# Reading a minibinder interface on a bacterial flavodoxin family protein

The surface this binder covers on its target, a bacterial flavodoxin family protein, is made up of the N-terminal segment, the end of a nearby helix and one face of the C-terminal helix. The binder is a helical protein of 76 residues. Every structure and every effect on binding described here is a computed estimate, and none has been checked by experiment.

Target sequence: MYNVVSIYSITNNNYRNMKIIGINGSPRINGNSAQLLEIMLKQTEQYGASTKTYHLNKMNFKGCQGCSSCREKGNCVLKDDMNVLLKEVKEADVVILSSPVYMWQMSAQTKLFTDRLMPLLKSDYSSRLVGQKLLMLYTQGNTNCSQFSTYFEYTKNMFSFLGFRVLPPFVAGGFHHENDIQKYPNIIQRAKQSAEAIMMADCI

Starting binder: PSKEEIMQAIRMLYAATQAGDIELKMKIFDFFLEEMRKDPEFKKMANAFFERIIAGGGEEEAKQAFDDFLAAVEAQ

The two are predicted to dock like this:
Amino acid sequence: MYNVVSIYSITNNNYRNMKIIGINGSPRINGNSAQLLEIMLKQTEQYGASTKTYHLNKMNFKGCQGCSSCREKGNCVLKDDMNVLLKEVKEADVVILSSPVYMWQMSAQTKLFTDRLMPLLKSDYSSRLVGQKLLMLYTQGNTNCSQFSTYFEYTKNMFSFLGFRVLPPFVAGGFHHENDIQKYPNIIQRAKQSAEAIMMADCI
Amino acid sequence: PSKEEIMQAIRMLYAATQAGDIELKMKIFDFFLEEMRKDPEFKKMANAFFERIIAGGGEEEAKQAFDDFLAAVEAQ
Repeated sequence: MYNVVSIYSITNNNYRNMKIIGINGSPRINGNSAQLLEIMLKQTEQYGASTKTYHLNKMNFKGCQGCSSCREKGNCVLKDDMNVLLKEVKEADVVILSSPVYMWQMSAQTKLFTDRLMPLLKSDYSSRLVGQKLLMLYTQGNTNCSQFSTYFEYTKNMFSFLGFRVLPPFVAGGFHHENDIQKYPNIIQRAKQSAEAIMMADCI
Repeated sequence: PSKEEIMQAIRMLYAATQAGDIELKMKIFDFFLEEMRKDPEFKKMANAFFERIIAGGGEEEAKQAFDDFLAAVEAQ
């Protein structure tokens, strides 16, 4: 018999004070990418994470106005719901950003959000982030999850430029109608395993 | 812990995953976390494994990730 007793004697739960925010880029609160995000967040909670969820399409904010004031002032001059999101991103350990793939890319709502992330950089382009992890969670119609991999890699590099430790994206295909996620217990299981592994992925 | 104990913990993680035993998985994760802090080479191997699981490639890809993790530890 292998040494099962020594493993069972290990105290668990002491490593978990992780704060995870989920940001839903789907225009639908209950769309497939939103449901997959919720599955991941609930799973991390079973491993001790505290979570919050934000739905971009329900928030009131503008896209970047291109004014460059944040480079001088260190903060965006716009006063809208993005102020809350920027604070949450800086305070989180992990950001899970979910989006359907619309027209080969992230949703318009998700793009609006990402355009407002420039204040994460200082004037010399060094990052204000200190190891925050980011996972992109994509749902797409095509079952070939490699179809948009060039875009996913490009987008990963953009988040890395902002200073995130970018985790491999989670991509799930076969989604055409609301609630299609309920037809795919294997994708749900993959999402739960991914969420558990996020709790173990080390920074730096 | 010995190489054999680490390899057995990896096998136990696979079995606990198949059984849905969250409590056992958390104990195994705590064991891995402690070993990652003590051994930079194990940390490298474990991070590679967890990143493959995060990518969510499906059951066959996950099985391969487990097998590769075992092989990496055995080769140490």

At the start, the binder's helix 1 meets the target's N-terminus, helix 2 runs past the target's Tyr8, Tyr47 and Glu196, and helix 3 lies along the target's Ala197 and Met200. Each new design is compared with the working design, meaning the best one so far, and all edits are to the binder.

## Contacts with the two ends of the target

For M12L, the model expects binding to hold. The binder's Met12, in helix 1, rests against the target's Tyr2, Val4 and Ile7, while the shorter, branched leucine finds no lasting partner. These contacts seem to contribute little, but with nothing gained, Met12 stays.

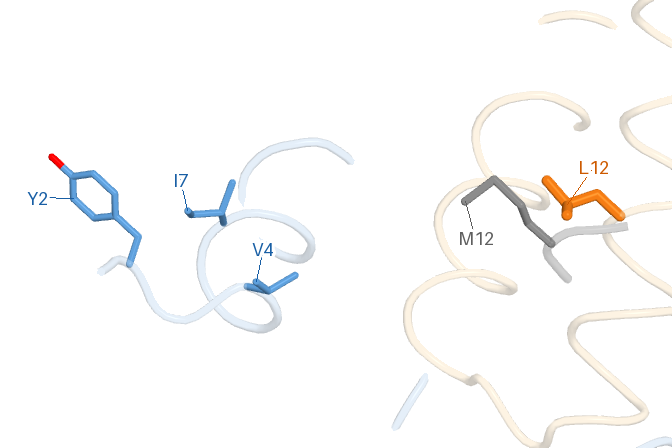
M12L beside the target's Tyr2, Val4 and Ile7, with the old side chain gray, the new one orange and target residues blue. Here and below, any dashes link polar atoms that lie close in one sampled model; a bond that most other predictions lack is treated as absent in the text.

If we introduce M12S and I54F together, the prediction is much looser binding. The model cannot place this binder reliably, so there are no new contacts to read. Serine removes the hydrophobic side chain at position 12, and phenylalanine puts a rigid ring where the binder's Ile54, in helix 3, fits against the target's Leu167, Ala197 and Ile198. Crowding there is plausible, though either edit could be responsible. Both are dropped.

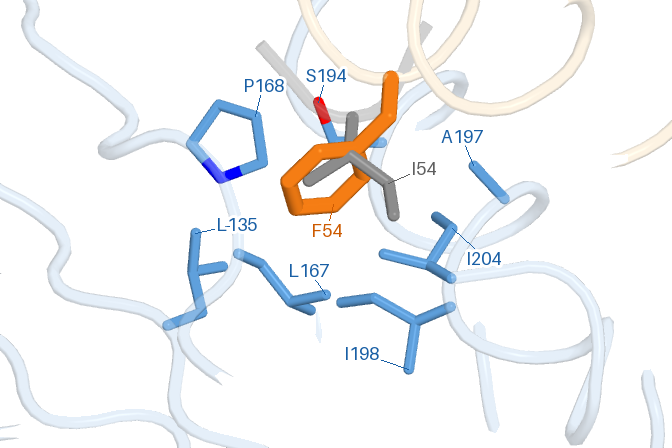
I54F among the target's Leu167, Pro168, Ser194, Ala197 and Ile198.

## Around the target's Tyr47 and Glu196

Under I22E, predicted binding to the target is better. In helix 2, isoleucine leans on the target's Tyr47, whereas glutamate gives that up and sits near the target's Glu196, a like charge. That local exchange does not explain the gain. The benefit may come from elsewhere: the binder's Leu33 now reaches the target's Asn14, and the binder's Asn47 hydrogen bonds to the target's Asp202. The working design takes on Glu22.

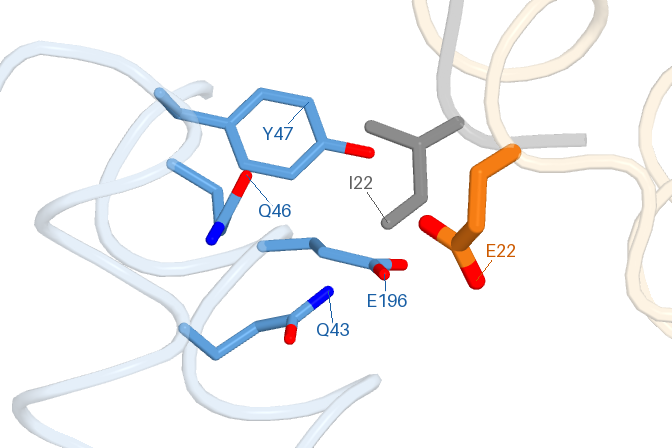
I22E near the target's Gln43, Gln46, Tyr47 and Glu196.

For F29H, the model expects binding to rise. Phenylalanine at this helix 2 position nestles among the target's Tyr15, Tyr47, Glu196 and Met200. Histidine keeps those neighbors and adds a hydrogen bond to Tyr47, so a flat ring with polar nitrogens appears well suited to this partly polar site. Next door, the binder's Asp30 gains a hydrogen bond to the backbone of the target's Asn14. His29 joins Glu22 in the working design.

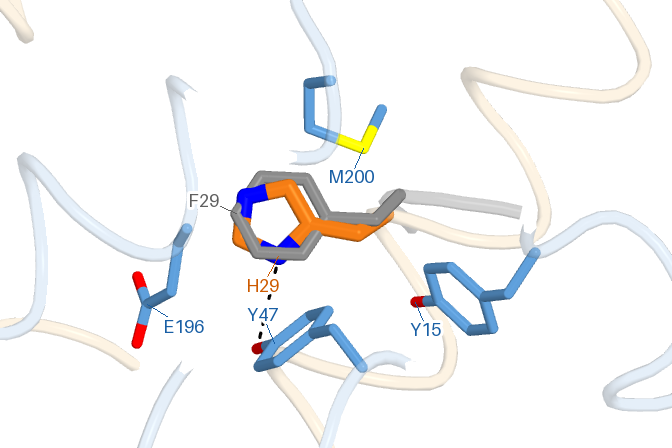
F29H surrounded by the target's Tyr15, Tyr47, Glu196 and Met200.

If we introduce T17D, the model shows far looser binding. The binder's Thr17, in helix 1, touches the target's Gln193 and makes a backbone hydrogen bond with its Gln189. Aspartate hydrogen bonds to Gln193 instead, but also brings negative charge close to the target's Glu196, and the binder's Lys25 no longer rests against that glutamate. Repulsion is a likely cause, although Glu22 shows that not every nearby acid is costly. Thr17 stays.

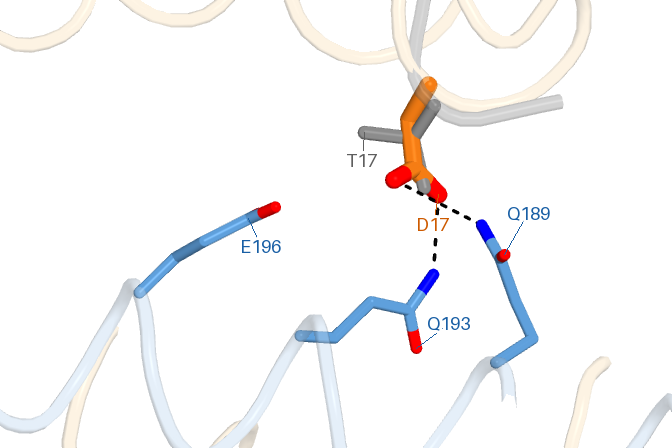
T17D next to the target's Gln189, Gln193 and Glu196.

## Where helices 2 and 3 meet the target

Under E34Q and F50R, predicted binding is much worse. Position 34, in helix 2, only grazes the target with either side chain. In helix 3, the binder's Phe50 covers the target's Ala197, Met200 and Ala201. Arginine reaches the same residues, but lays a charged side chain over a nonpolar patch, near the target's positively charged Lys133. The binder's Asn47 also loses its hydrogen bond to the backbone of the target's Asp202. F50R is the likelier culprit, though it is not tested alone, and neither edit is kept.

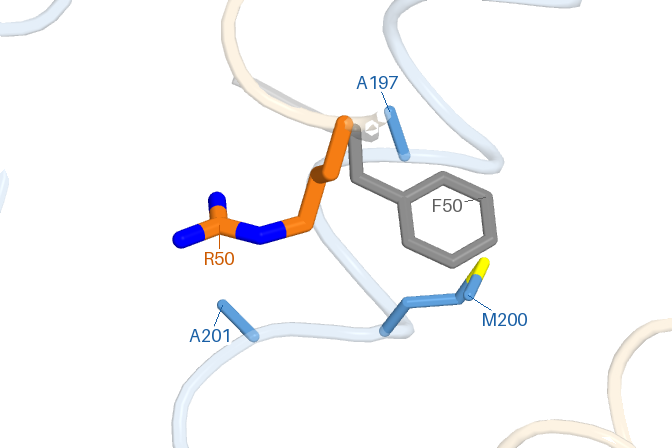
F50R over the target's Ala197, Met200 and Ala201.

For E22L with I54V, the model expects binding to fall sharply. The binder's Glu22 hydrogen bonds to the target's Gln43 in the working design, and leucine trades this for contact with the target's Gln46 and Tyr47. At position 54, valine still touches the target's Leu167 and Ala197 and makes a backbone hydrogen bond with its Ser194, but being a carbon shorter it misses Ile198. Either the lost polar group or the thinner packing could matter. The working design is unchanged.

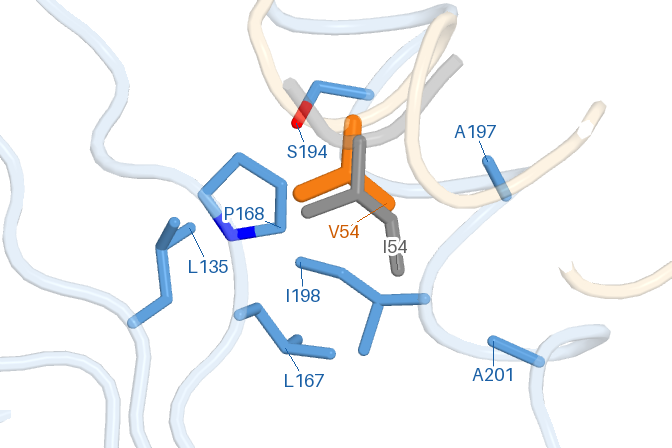
I54V facing the target's Leu167, Ser194, Ala197 and Ile198.

## Along the rim

If we introduce A62I, the forecast is steady binding. The binder's Ala62, in helix 4, only brushes the target's Gln193, and isoleucine does the same. The extra hydrophobic bulk apparently has little to bury itself against, and it is not adopted.

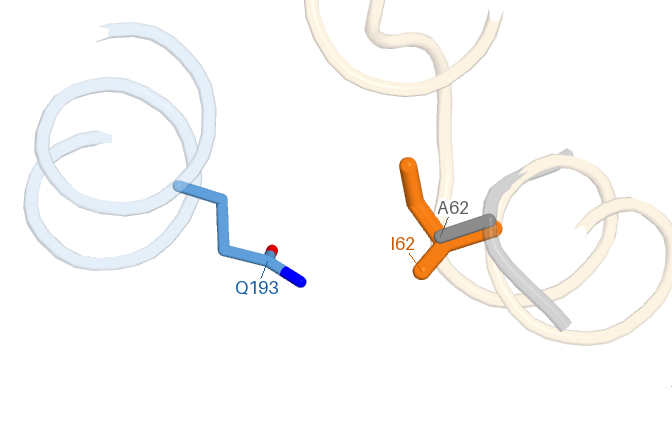
A62I near the target's Gln193.

Under A62Y, modeled binding is essentially unaffected. Tyrosine is long enough to lie properly against the target's Gln193, while the binder's Lys25 stops leaning on the target's Glu196. Touching a flexible polar side chain at the rim may simply be worth little. Ala62 remains.

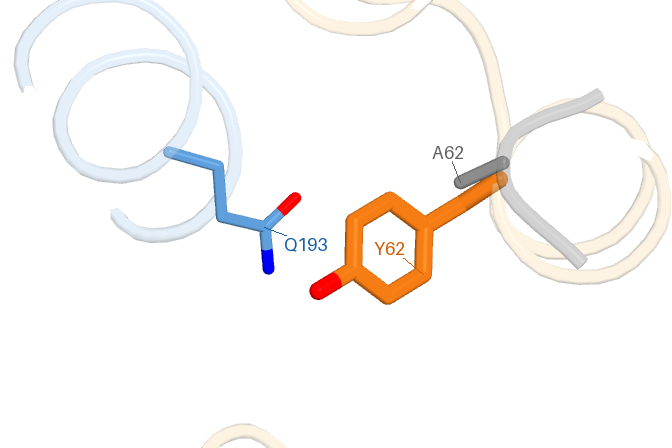
A62Y alongside the target's Gln193.

For Q8H with A62T, the model expects binding to hold. Histidine in helix 1 skims the target's Asn3 just as glutamine does, and threonine is as marginal as alanine at the target's Gln193. Elsewhere, the binder's Lys43 gains a salt bridge with the target's Asp202, and the binder's Met12 slips off the target's Val4 and Ile7. Both edited positions look permissive, and neither edit is carried forward.

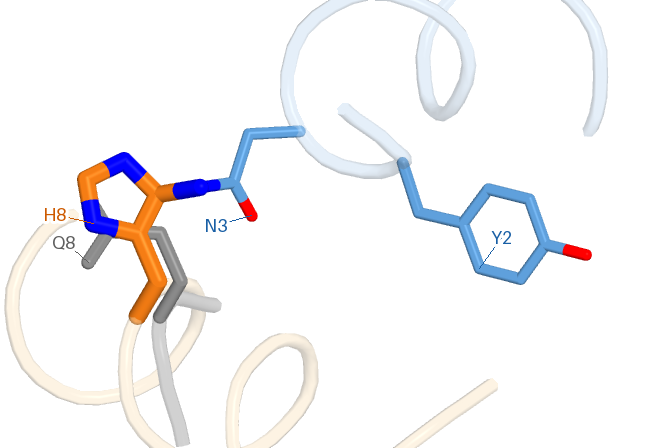
Q8H beside the target's Tyr2 and Asn3.

If we introduce E5Q and N47Q, we see looser binding in the model. In helix 1, the binder's position 5 shifts from the target's Tyr2 to its Val4. In helix 3, the binder's Asn47 rests on the target's Asp202 and hydrogen bonds to its backbone, while glutamine loses that hold and merely grazes the target's Ala201. The longer side chain may put the amide out of register, but the two edits cannot be separated. New polar contacts with the target's Gln189 and Lys192 do not make up the difference, so both edits are set aside.

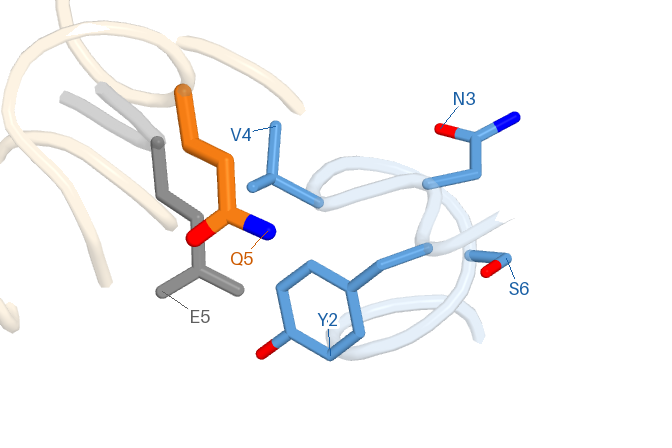
E5Q by the target's Tyr2, Asn3, Val4 and Ser6.

## The target-facing sides of helices 2 and 3

Under F50L and I54V, predicted binding is far worse. Leucine meets the target's Ala197, Met200 and Ala201 as phenylalanine does, only with less surface, and valine again falls short of the target's Ile198. Both edits keep the chemistry hydrophobic while removing volume, which suggests that this patch needs to be well filled. I54V has now appeared in two much weaker predictions, though never alone. Phe50 and Ile54 stay.

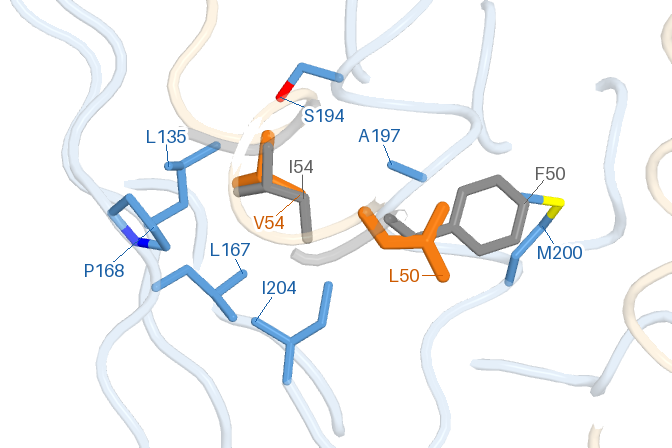
F50L and I54V against the target's Leu167, Ala197 and Met200.

For H29K with D30W, the model expects binding to fall steeply. Lysine forms a salt bridge with the target's Glu196, but loses histidine's hydrogen bond to the target's Tyr47 and its contact with Tyr15. The binder's Asp30 ties into the target's loop through hydrogen bonds to Asn12, Asn14 and Tyr15. Tryptophan lies against that loop's Ile10, Asn12 and Tyr15 without making any of them. A salt bridge and extra bulk seem a poor exchange for this network, and the pair is discarded.

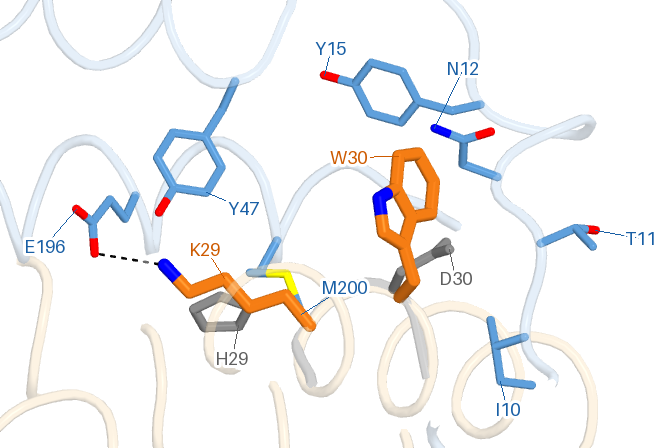
H29K and D30W among the target's Ile10, Asn12, Tyr15, Tyr47, Glu196 and Met200.

If we introduce H29I alone, the prediction is far looser binding, with no trustworthy placement of the binder. We can only reason from what is removed: the ring between the target's Tyr15, Tyr47, Glu196 and Met200, and its hydrogen bond. Phenylalanine also lacks that bond yet gives a workable complex, so the flat shape probably matters, and a β-branched side chain may fit badly. His29 is retained.

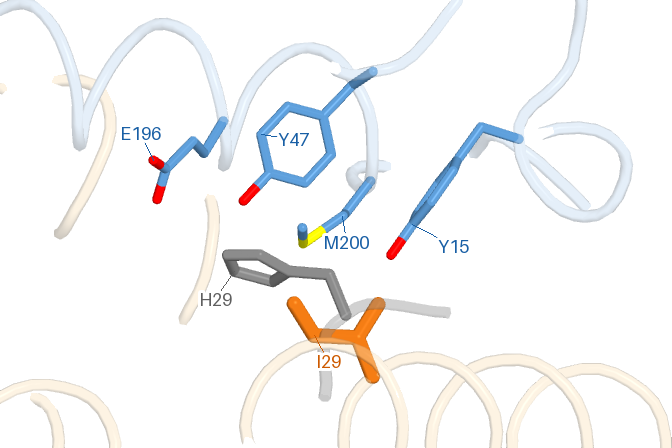
H29I at the target's Tyr15, Tyr47, Glu196 and Met200.

Under F31Y, computed binding is about the same. The binder's Phe31, in helix 2, touches the target's Ile7 and Ile10. Tyrosine keeps Ile7, lets go of Ile10 and finds no target partner for its hydroxyl. Either ring seems adequate, and Phe31 stays.

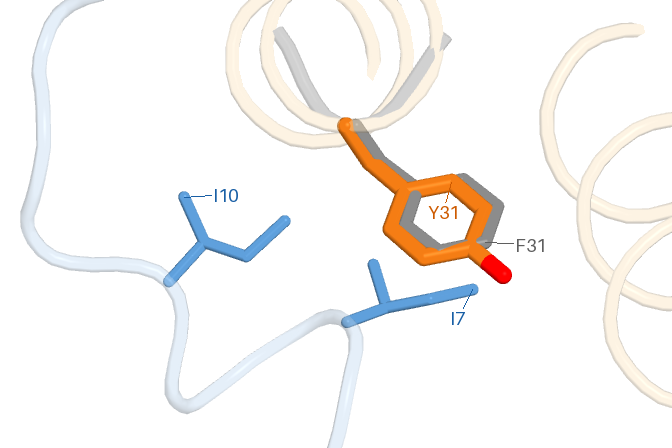
F31Y next to the target's Ile7 and Ile10.

For E22D with E51W, the model expects binding to rise. Aspartate at position 22 replaces the hydrogen bond to the target's Gln43 with a salt bridge to its Lys192, while remaining near its Glu196. The binder's Glu51, in helix 3, has no persistent partner in the working design. Tryptophan spreads across the target's Lys133, Arg165, Leu167 and Ala201 and hydrogen bonds to its Asp202. An indole can cover both nonpolar residues and the aliphatic stems of basic ones while offering an NH, which seems to suit this mixed surface. Either edit or both may supply the gain, and both are kept.

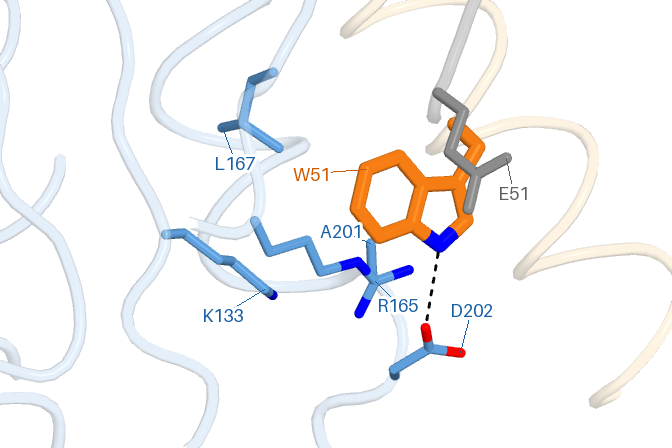
E51W with the target's Lys133, Arg165, Leu167, Ala201 and Asp202.

## The whole interface

The best design overall carries I22D, F29H and E51W relative to the start. It is predicted to bind far better than the starting binder, and the model is confident about its interface.

Final binder: PSKEEIMQAIRMLYAATQAGDDELKMKIHDFFLEEMRKDPEFKKMANAFFWRIIAGGGEEEAKQAFDDFLAAVEAQ

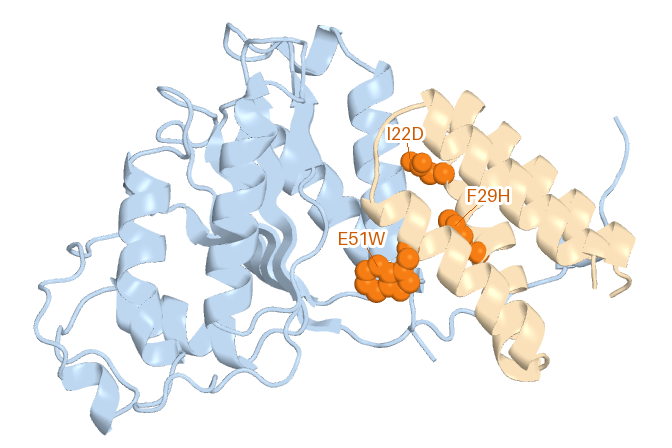
The final complex, with the target pale blue, the binder pale orange and side chains that differ from the start as orange spheres.

The predictions favor a binder that grips this target mainly through helices 2 and 3. In helix 2, they favor a flat ring at position 29, best of all histidine hydrogen bonding to the target's Tyr47. They also favor an acid over a hydrophobic residue at 22, and keeping Asp30 to bond with the target's loop around Tyr15. In helix 3, the preferred arrangement is Phe50 and Ile54 filling the nonpolar patch around the target's Ala197, with Asn47 and Trp51 reaching the target's Asp202. The evidence at 30, 47, 50, 51 and 54 comes only from paired edits, so those preferences are less certain.

The model disfavors isoleucine at 29 and aspartate at 17, along with designs that shrink the side chains at 50 and 54, put a charge at 50 or put a ring at 54. Positions 8, 31 and 62 accept the replacements tried, as position 12 accepts leucine, but none of these offers a predicted gain.